A minibinder against the Maf-like protein of Filarioidea

The starting design is a helical minibinder of 85 residues that lays its second and third helices against a largely helical surface of the Maf-like protein from Filarioidea. All structures and outcomes here are computed rather than measured, with binding judged from predicted complexes.

Target sequence: MALVAPSIASLRIVLASASEQRLTLLKQIGIEPIVRISNCDENLSKDLPANEYVCEIARMKAATIAKLMNSEDYDMIIGCDTVVVFDNDIIGKPIDKEDARATLRRLNGNVHDVYTGVMIIDNNQQYEQFVERTTVKFCRIPETVIEEYVASGEPLGRAGSYGIQSCGGIFVEKIDGCYYNVIGLPINRLMRTLWKKKLMSFDPCHQGNMSERIMYLQKQ

Starting design: NPELERLMEEAEELFEKLMAMLKSGDFDDEEFARTFKQFQATGRRFLEEVEKLEDPPPPEAVAGEDALNIMFERIIVTLAELRAQ

Here is the predicted structure of the unmutated complex.
Amino acid sequence: MALVAPSIASLRIVLASASEQRLTLLKQIGIEPIVRISNCDENLSKDLPANEYVCEIARMKAATIAKLMNSEDYDMIIGCDTVVVFDNDIIGKPIDKEDARATLRRLNGNVHDVYTGVMIIDNNQQYEQFVERTTVKFCRIPETVIEEYVASGEPLGRAGSYGIQSCGGIFVEKIDGCYYNVIGLPINRLMRTLWKKKLMSFDPCHQGNMSERIMYLQKQ
Amino acid sequence: NPELERLMEEAEELFEKLMAMLKSGDFDDEEFARTFKQFQATGRRFLEEVEKLEDPPPPEAVAGEDALNIMFERIIVTLAELRAQ
Repeated sequence: MALVAPSIASLRIVLASASEQRLTLLKQIGIEPIVRISNCDENLSKDLPANEYVCEIARMKAATIAKLMNSEDYDMIIGCDTVVVFDNDIIGKPIDKEDARATLRRLNGNVHDVYTGVMIIDNNQQYEQFVERTTVKFCRIPETVIEEYVASGEPLGRAGSYGIQSCGGIFVEKIDGCYYNVIGLPINRLMRTLWKKKLMSFDPCHQGNMSERIMYLQKQ
Repeated sequence: NPELERLMEEAEELFEKLMAMLKSGDFDDEEFARTFKQFQATGRRFLEEVEKLEDPPPPEAVAGEDALNIMFERIIVTLAELRAQ
């Protein structure tokens, strides 16, 4: 079931991300993106503030794809990067299961932050970006549960070595912020940003095929 | 915030003017486009003022952004319906 504003559903959106979780979230809200995976060099110092770190990585991903595509082939490109911050350390995806175990032991019973940077580049090469922060509390988790969770393989490919929407949800006592940000794409803030961009860019004299697409979507 | 209130009142006036044009069914395209661009400019100023506020912005500022989006959607859907006839 997908519920998006007609003006957003008609957009040709490019997702500059390899994340299956982000693709799934966009599809759930009725956006069928064009996926383009960037191979940009993400060699950026983790000594930077987390908000700056995720913004720059998101920008690099989106800008790389913008250089490779004709602006006539898209309306917007979305780049995105998510990290966990604990004890002033930026924690990304685990290198292996041993790293995942070590990370979960660090977060166990503690509070950490999840930062997601989002970069949007439109077909006029105008940039917009934001950072969403969500605070997450882990309950105290028995060591055997951590071992079983890591053995499942779910931690691999996920910042902070857990997925709140899956089995890793049993670790999360509470959050302060956007649930979807913890997954890796803060869809409420994303959609409000897209709505604002559509307001500012709409040309009532020249709509292309948007009117027909809007009418089609409204009829089902 | 007096500036946000003033901008929202202006946006609402422009919205009502645009909807009146659309309801008439026989409106000047150039006048509609000019009036819509005024609506966009007012909306842009509202969004710029919200960006000066703390993150997250106050609830009333968020409500104003939502109101602008609702007005925008009503205008474009109504315009699309008229042009499909």

Binder residues Phe32, Phe36, Phe39, Phe72, Ile76 and Leu79 cover a nonpolar patch formed by target Leu199, Phe202 and Pro204. Binder Gln40 and Arg83 hydrogen-bond to the backbone of this stretch, while Arg44 and Leu47 lie against target Met200. Nearby, binder Asn69 rests on target Trp195, and binder Glu73 hydrogen-bonds to target Ser7. Salt bridges join binder Asp55 and Glu65 to target Arg189 and Lys196, respectively.

Trial 1. E73K, in helix 3, comes out far behind the starting design in the prediction. Glutamate accepts a hydrogen bond from target Ser7, whereas with lysine the binder cannot be placed reliably. Lysine reverses the charge and cannot accept that bond, which may explain the loss. Glu73 stays.

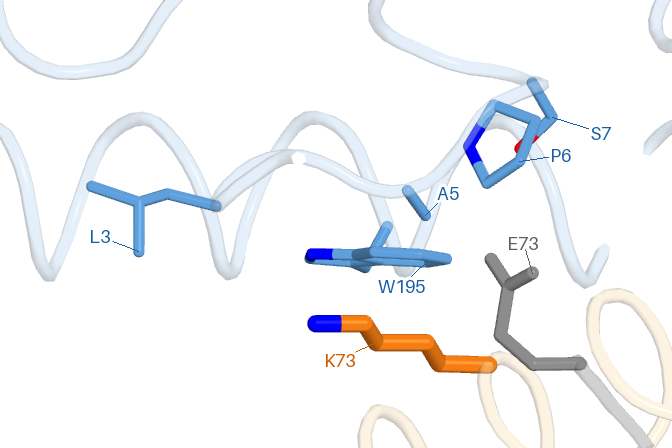
E73K near target Ala5, Pro6, Ser7 and Trp195, with the old side chain gray, the new one orange and target residues blue. These views use one predicted model apiece and draw its polar contacts as dashes; the text counts only contacts that most of the models share.

Trial 2. A84M, at the end of helix 3, leaves the modelled interaction about the same. Alanine has no consistent partner, and methionine only grazes target Gln218. The binder shifts, bringing its Glu73 against target Ala5 but breaking the salt bridge from its Asp55 to target Arg189. The longer side chain seems to bury little extra surface, and it is not kept.

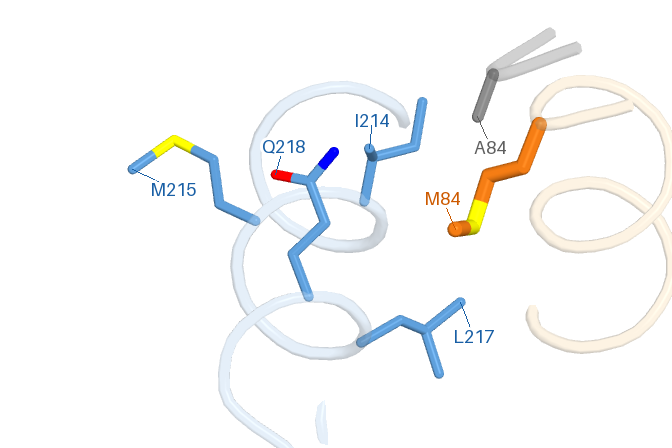
A84M with target Ile214, Met215, Leu217 and Gln218.

Trial 3. With F36L, in helix 2, the modelled interaction gets weaker. The phenylalanine ring lies against target Phe202 and Pro204; the leucine variant has no well-defined position on the target. Leucine is also nonpolar, but probably cannot replace the broad, flat face that suits both aromatic and proline rings. Phe36 is retained.

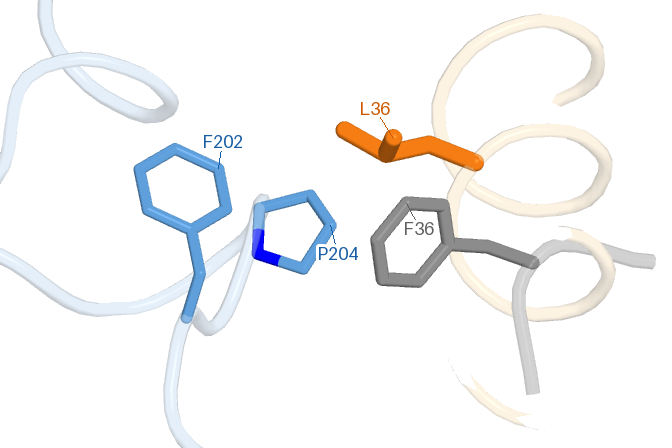
F36L beside target Phe202 and Pro204.

Trial 4. L79S, in helix 3, is computed to be unfavorable. Leucine helps cover target Phe202, and with serine the arrangement of the complex becomes uncertain. A small, polar side chain presumably leaves that ring less well buried. The starting design remains the best design so far.

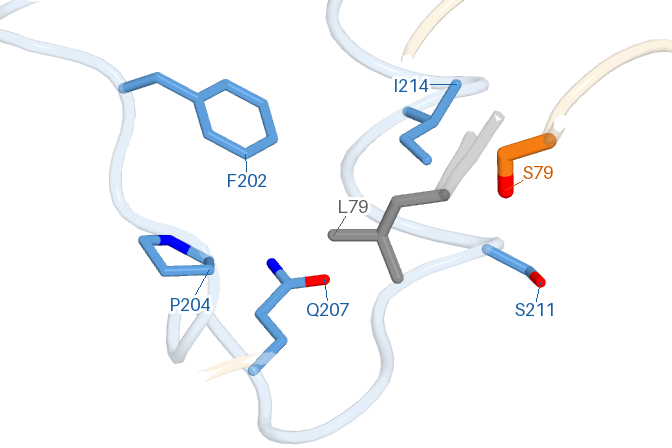
L79S with target Phe202, Pro204, Ser211 and Ile214.

Trial 5. With D66F, in helix 3, the modelled interaction gets much stronger. Aspartate makes only glancing contact with target Arg192, while phenylalanine settles against target Trp195. The binder also shifts: its Glu65 trades target Lys196 for Arg192, its Glu51 takes over the salt bridge to Lys196, and its Glu73 meets target Ala5. Covering the tryptophan probably drives the gain, though the rearranged charge pairs may contribute. D66F is carried forward.

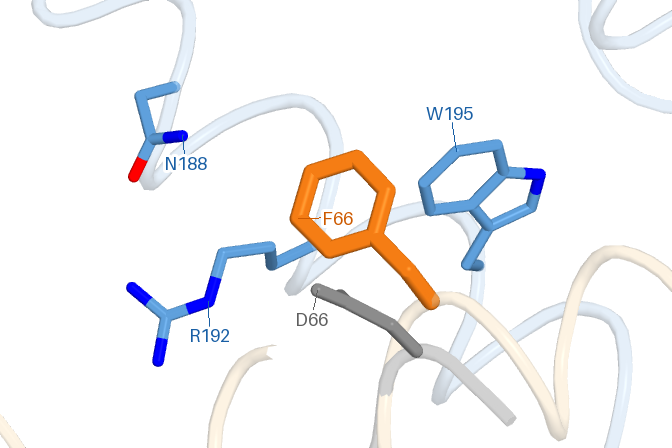
D66F among target Asn188, Arg192 and Trp195.

Trial 6. E65K, in helix 3, falls behind the best design so far in the prediction. The salt bridge to target Arg192 gives way to a close approach of positive charges, and binder Asp55 loses its pairing with target Arg189. Repulsion in place of attraction is the likely cause, and Glu65 stays.

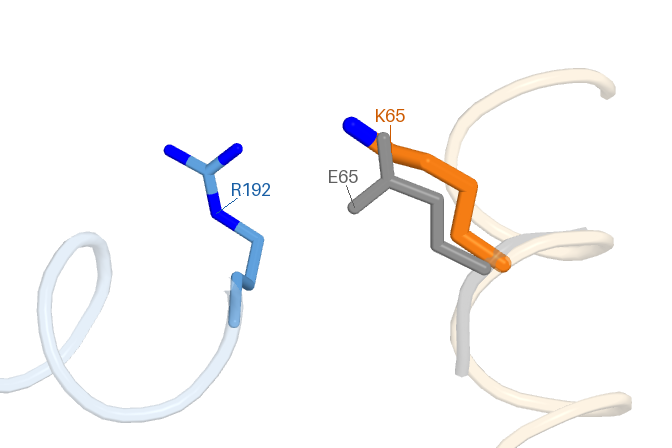
E65K next to target Arg192.

Trial 7. L47Y, in helix 2, is computed to be favorable. Tyrosine lies against target Lys196 and Met200, as leucine does. Elsewhere, binder Asn69 gains a hydrogen bond to target Trp195, and binder Ala84 loses contact with target Met215. The ring may cover the long lysine and methionine side chains more fully, although its unchanged partners leave the reason open. L47Y joins D66F in the best design so far.

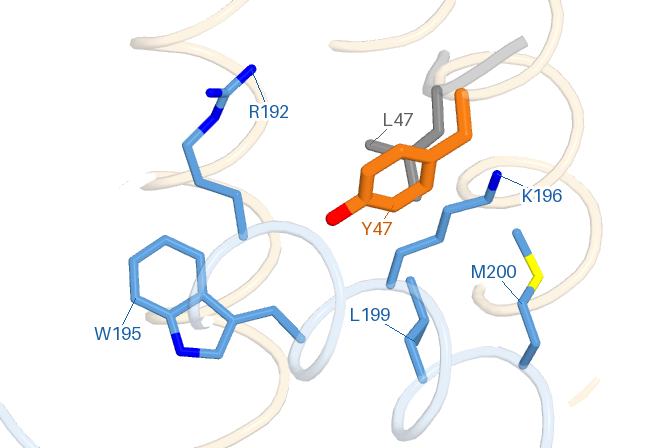
L47Y with target Trp195, Lys196, Leu199 and Met200.

Trial 8. F66H, in helix 3, comes out behind in the prediction. Histidine still rests on target Trp195, and a close approach of like charges between binder Glu51 and target Glu128 even disappears. Since both histidine and aspartate trail phenylalanine here, the tryptophan appears to prefer a large, nonpolar neighbor to a smaller, polar one. Phe66 is retained.

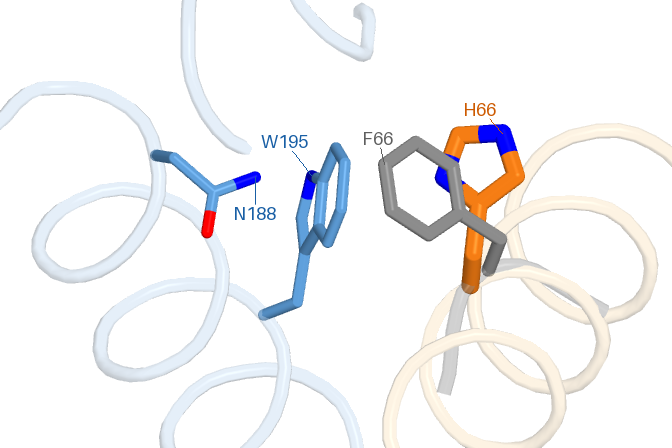
F66H beside target Asn188 and Trp195.

Trial 9. Q40D, in helix 2, is computed to be strongly unfavorable. Glutamine hydrogen-bonds to the backbone of target Leu199 and Phe202, but aspartate only brushes target Leu199 and Met200. It is shorter and has no amide to donate a hydrogen bond, so it probably cannot satisfy this backbone. New contacts elsewhere, including a hydrogen bond from binder Arg44 to the backbone of target Met200, do not compensate. Gln40 stays.

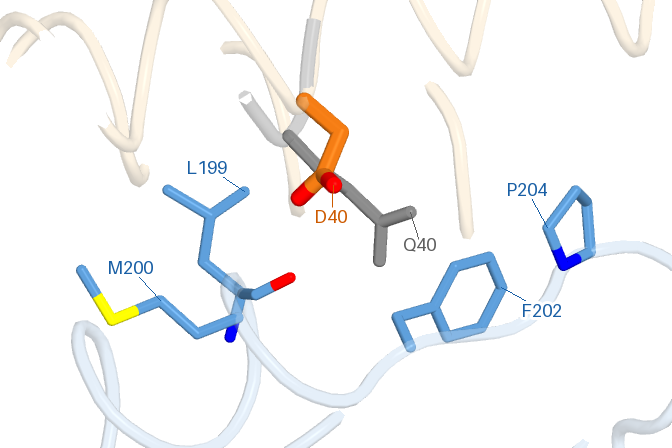
Q40D with target Leu199, Met200, Phe202 and Pro204.

Trial 10. F72M, in helix 3, comes out about level in the prediction. Methionine keeps the ring's contacts with target Lys198, Leu199 and Phe202, suggesting that a flexible nonpolar chain can fill this space. Binder Asn69 and Glu73 gain polar contacts with target Lys198, while other contacts lapse, including that of binder Tyr47 with target Met200. The substitution is not adopted.

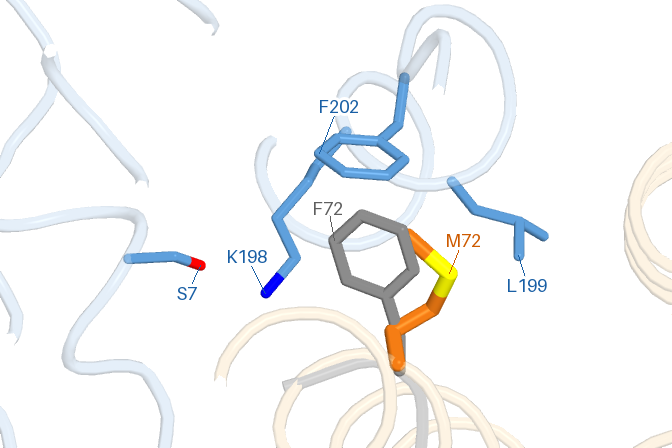
F72M among target Ser7, Lys198, Leu199 and Phe202.

Trial 11. N69G, in helix 3, comes out ahead in the prediction. Asparagine lies against target Trp195 and hydrogen-bonds to it, whereas glycine hardly reaches it. However, binder Ile70 now meets that tryptophan, and binder Glu65 and Phe36 settle against target Arg192 and Leu199, respectively. Glycine usually costs helix stability, but here the missing side chain may let the surfaces fit more closely. The best design so far becomes L47Y/D66F/N69G.

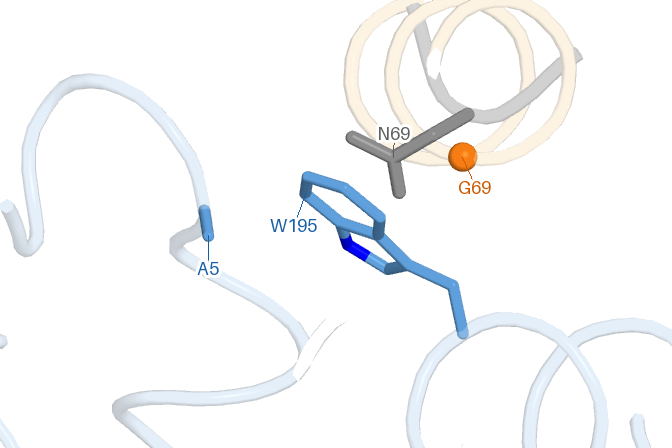
N69G near target Ala5 and Trp195.

Trial 12. F39V, in helix 2, is computed to be roughly neutral. Valine keeps only a trace of phenylalanine's contact with target Leu199, while binder Gln40 gains contact with target Met200. Other binder side chains also cover Leu199, which may make this ring dispensable. Phe39 remains in place.

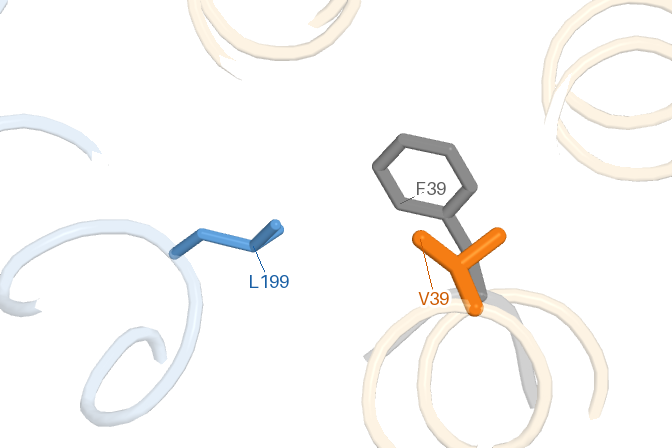
F39V next to target Leu199.

Trial 13. With V77G, in helix 3, the modelled interaction is about as strong as before. Valine touches target Pro6, and glycine has no lasting partner. The binder shifts, so that its Ala80 leaves target Ser211, Ile214 and Met215 while its Phe27 and Leu82 reach Ile214. These gains and losses may cancel, and the substitution is set aside.

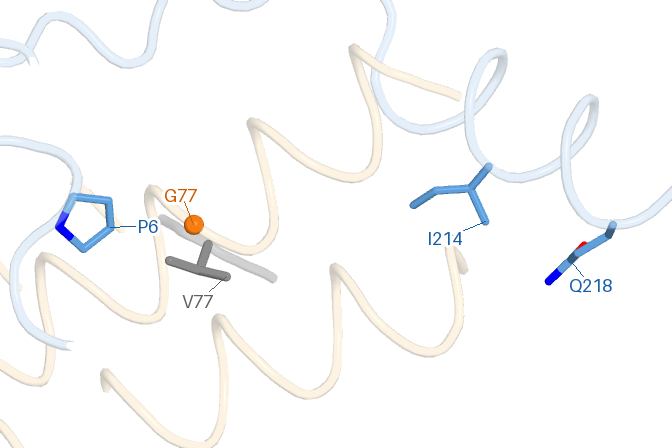
V77G with target Pro6, Ile214 and Gln218.

Trial 14. R44L, in helix 2, makes little difference in the prediction. Leucine rests on target Met200 just as arginine does, which suggests that the contact uses arginine's hydrocarbon stem and does not need its charge. Arg44 stays.

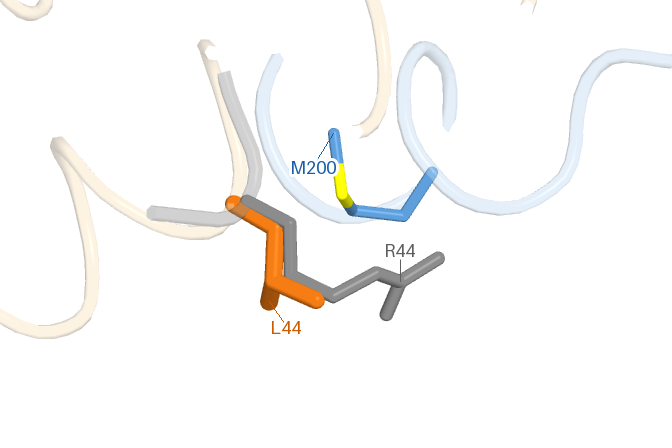
R44L beside target Met200.

Trial 15. R44Y, at the same position, is computed to be about neutral. Tyrosine also lies against target Met200, with no change in contacts elsewhere. Charged, aliphatic and aromatic side chains thus fare alike, apparently because each offers the methionine enough nonpolar surface. Arginine is again retained.

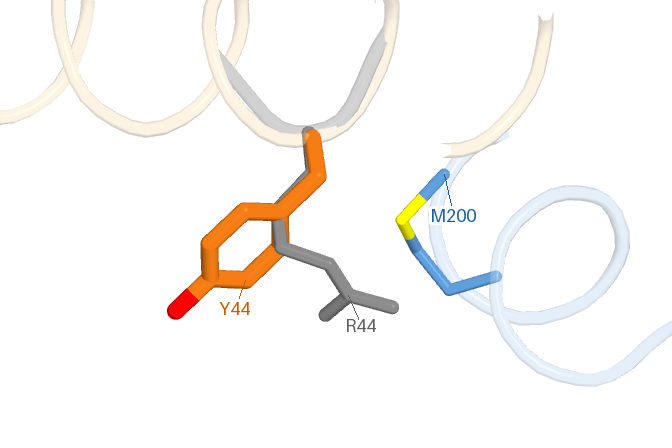
R44Y beside target Met200.

Trial 16. Y47F, in helix 2, is about level with the best design so far in the prediction. Phenylalanine keeps the contacts with target Lys196 and Met200 and adds target Leu199, which binder Phe36 no longer touches. The advantage of tyrosine over leucine therefore seems to lie in the ring, with little owed to the hydroxyl. Tyr47 stays.

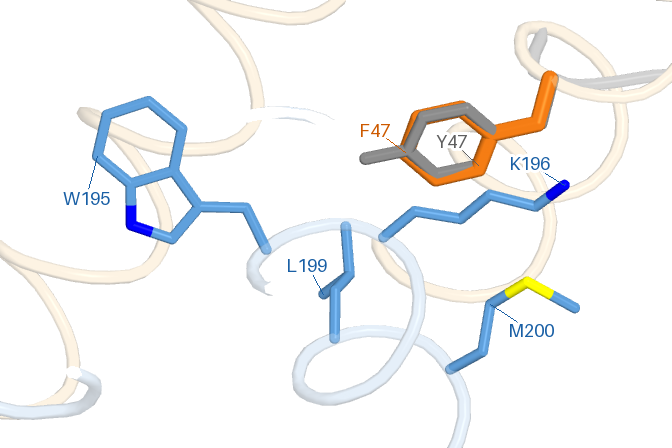
Y47F with target Trp195, Lys196, Leu199 and Met200.

The best design overall is L47Y/D66F/N69G, which comes out far ahead of the starting design in the prediction and has a confidently modelled interface.

Final design: NPELERLMEEAEELFEKLMAMLKSGDFDDEEFARTFKQFQATGRRFYEEVEKLEDPPPPEAVAGEFALGIMFERIIVTLAELRAQ

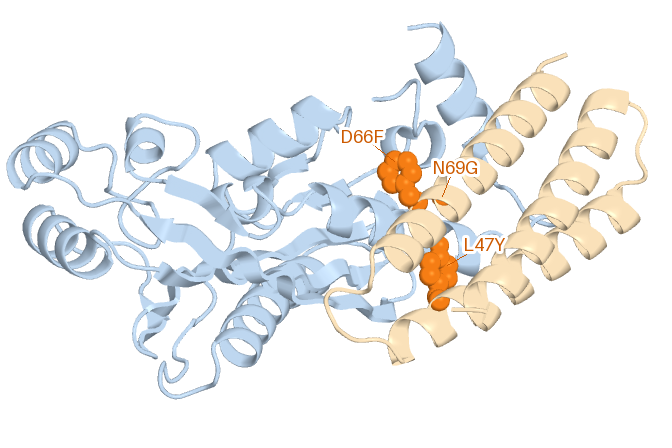
The whole final complex, with the target pale blue, the binder pale orange and the side chains that differ from the start as orange spheres.

Against this target, the predictions favor nonpolar cover from Trp195 to Pro204. On the binder, that means phenylalanine at 66 for target Trp195, phenylalanine at 36 and leucine at 79 around target Phe202, and tyrosine or phenylalanine at 47 over target Lys196 and Met200. Glycine is preferred to asparagine at binder position 69, perhaps because it makes room for its neighbors to pack.

The predictions also favor specific polar partners: binder Gln40 for the backbone of target Leu199 and Phe202, binder Glu73 for target Ser7, and binder Glu65 for target Arg192. They argue most strongly against aspartate at binder position 40 or 66 and lysine at 73, and also against lysine at 65, histidine at 66, leucine at 36 and serine at 79. Binder positions 39, 44, 72, 77 and 84 tolerate the substitutions tried, with no clear gain in predicted binding.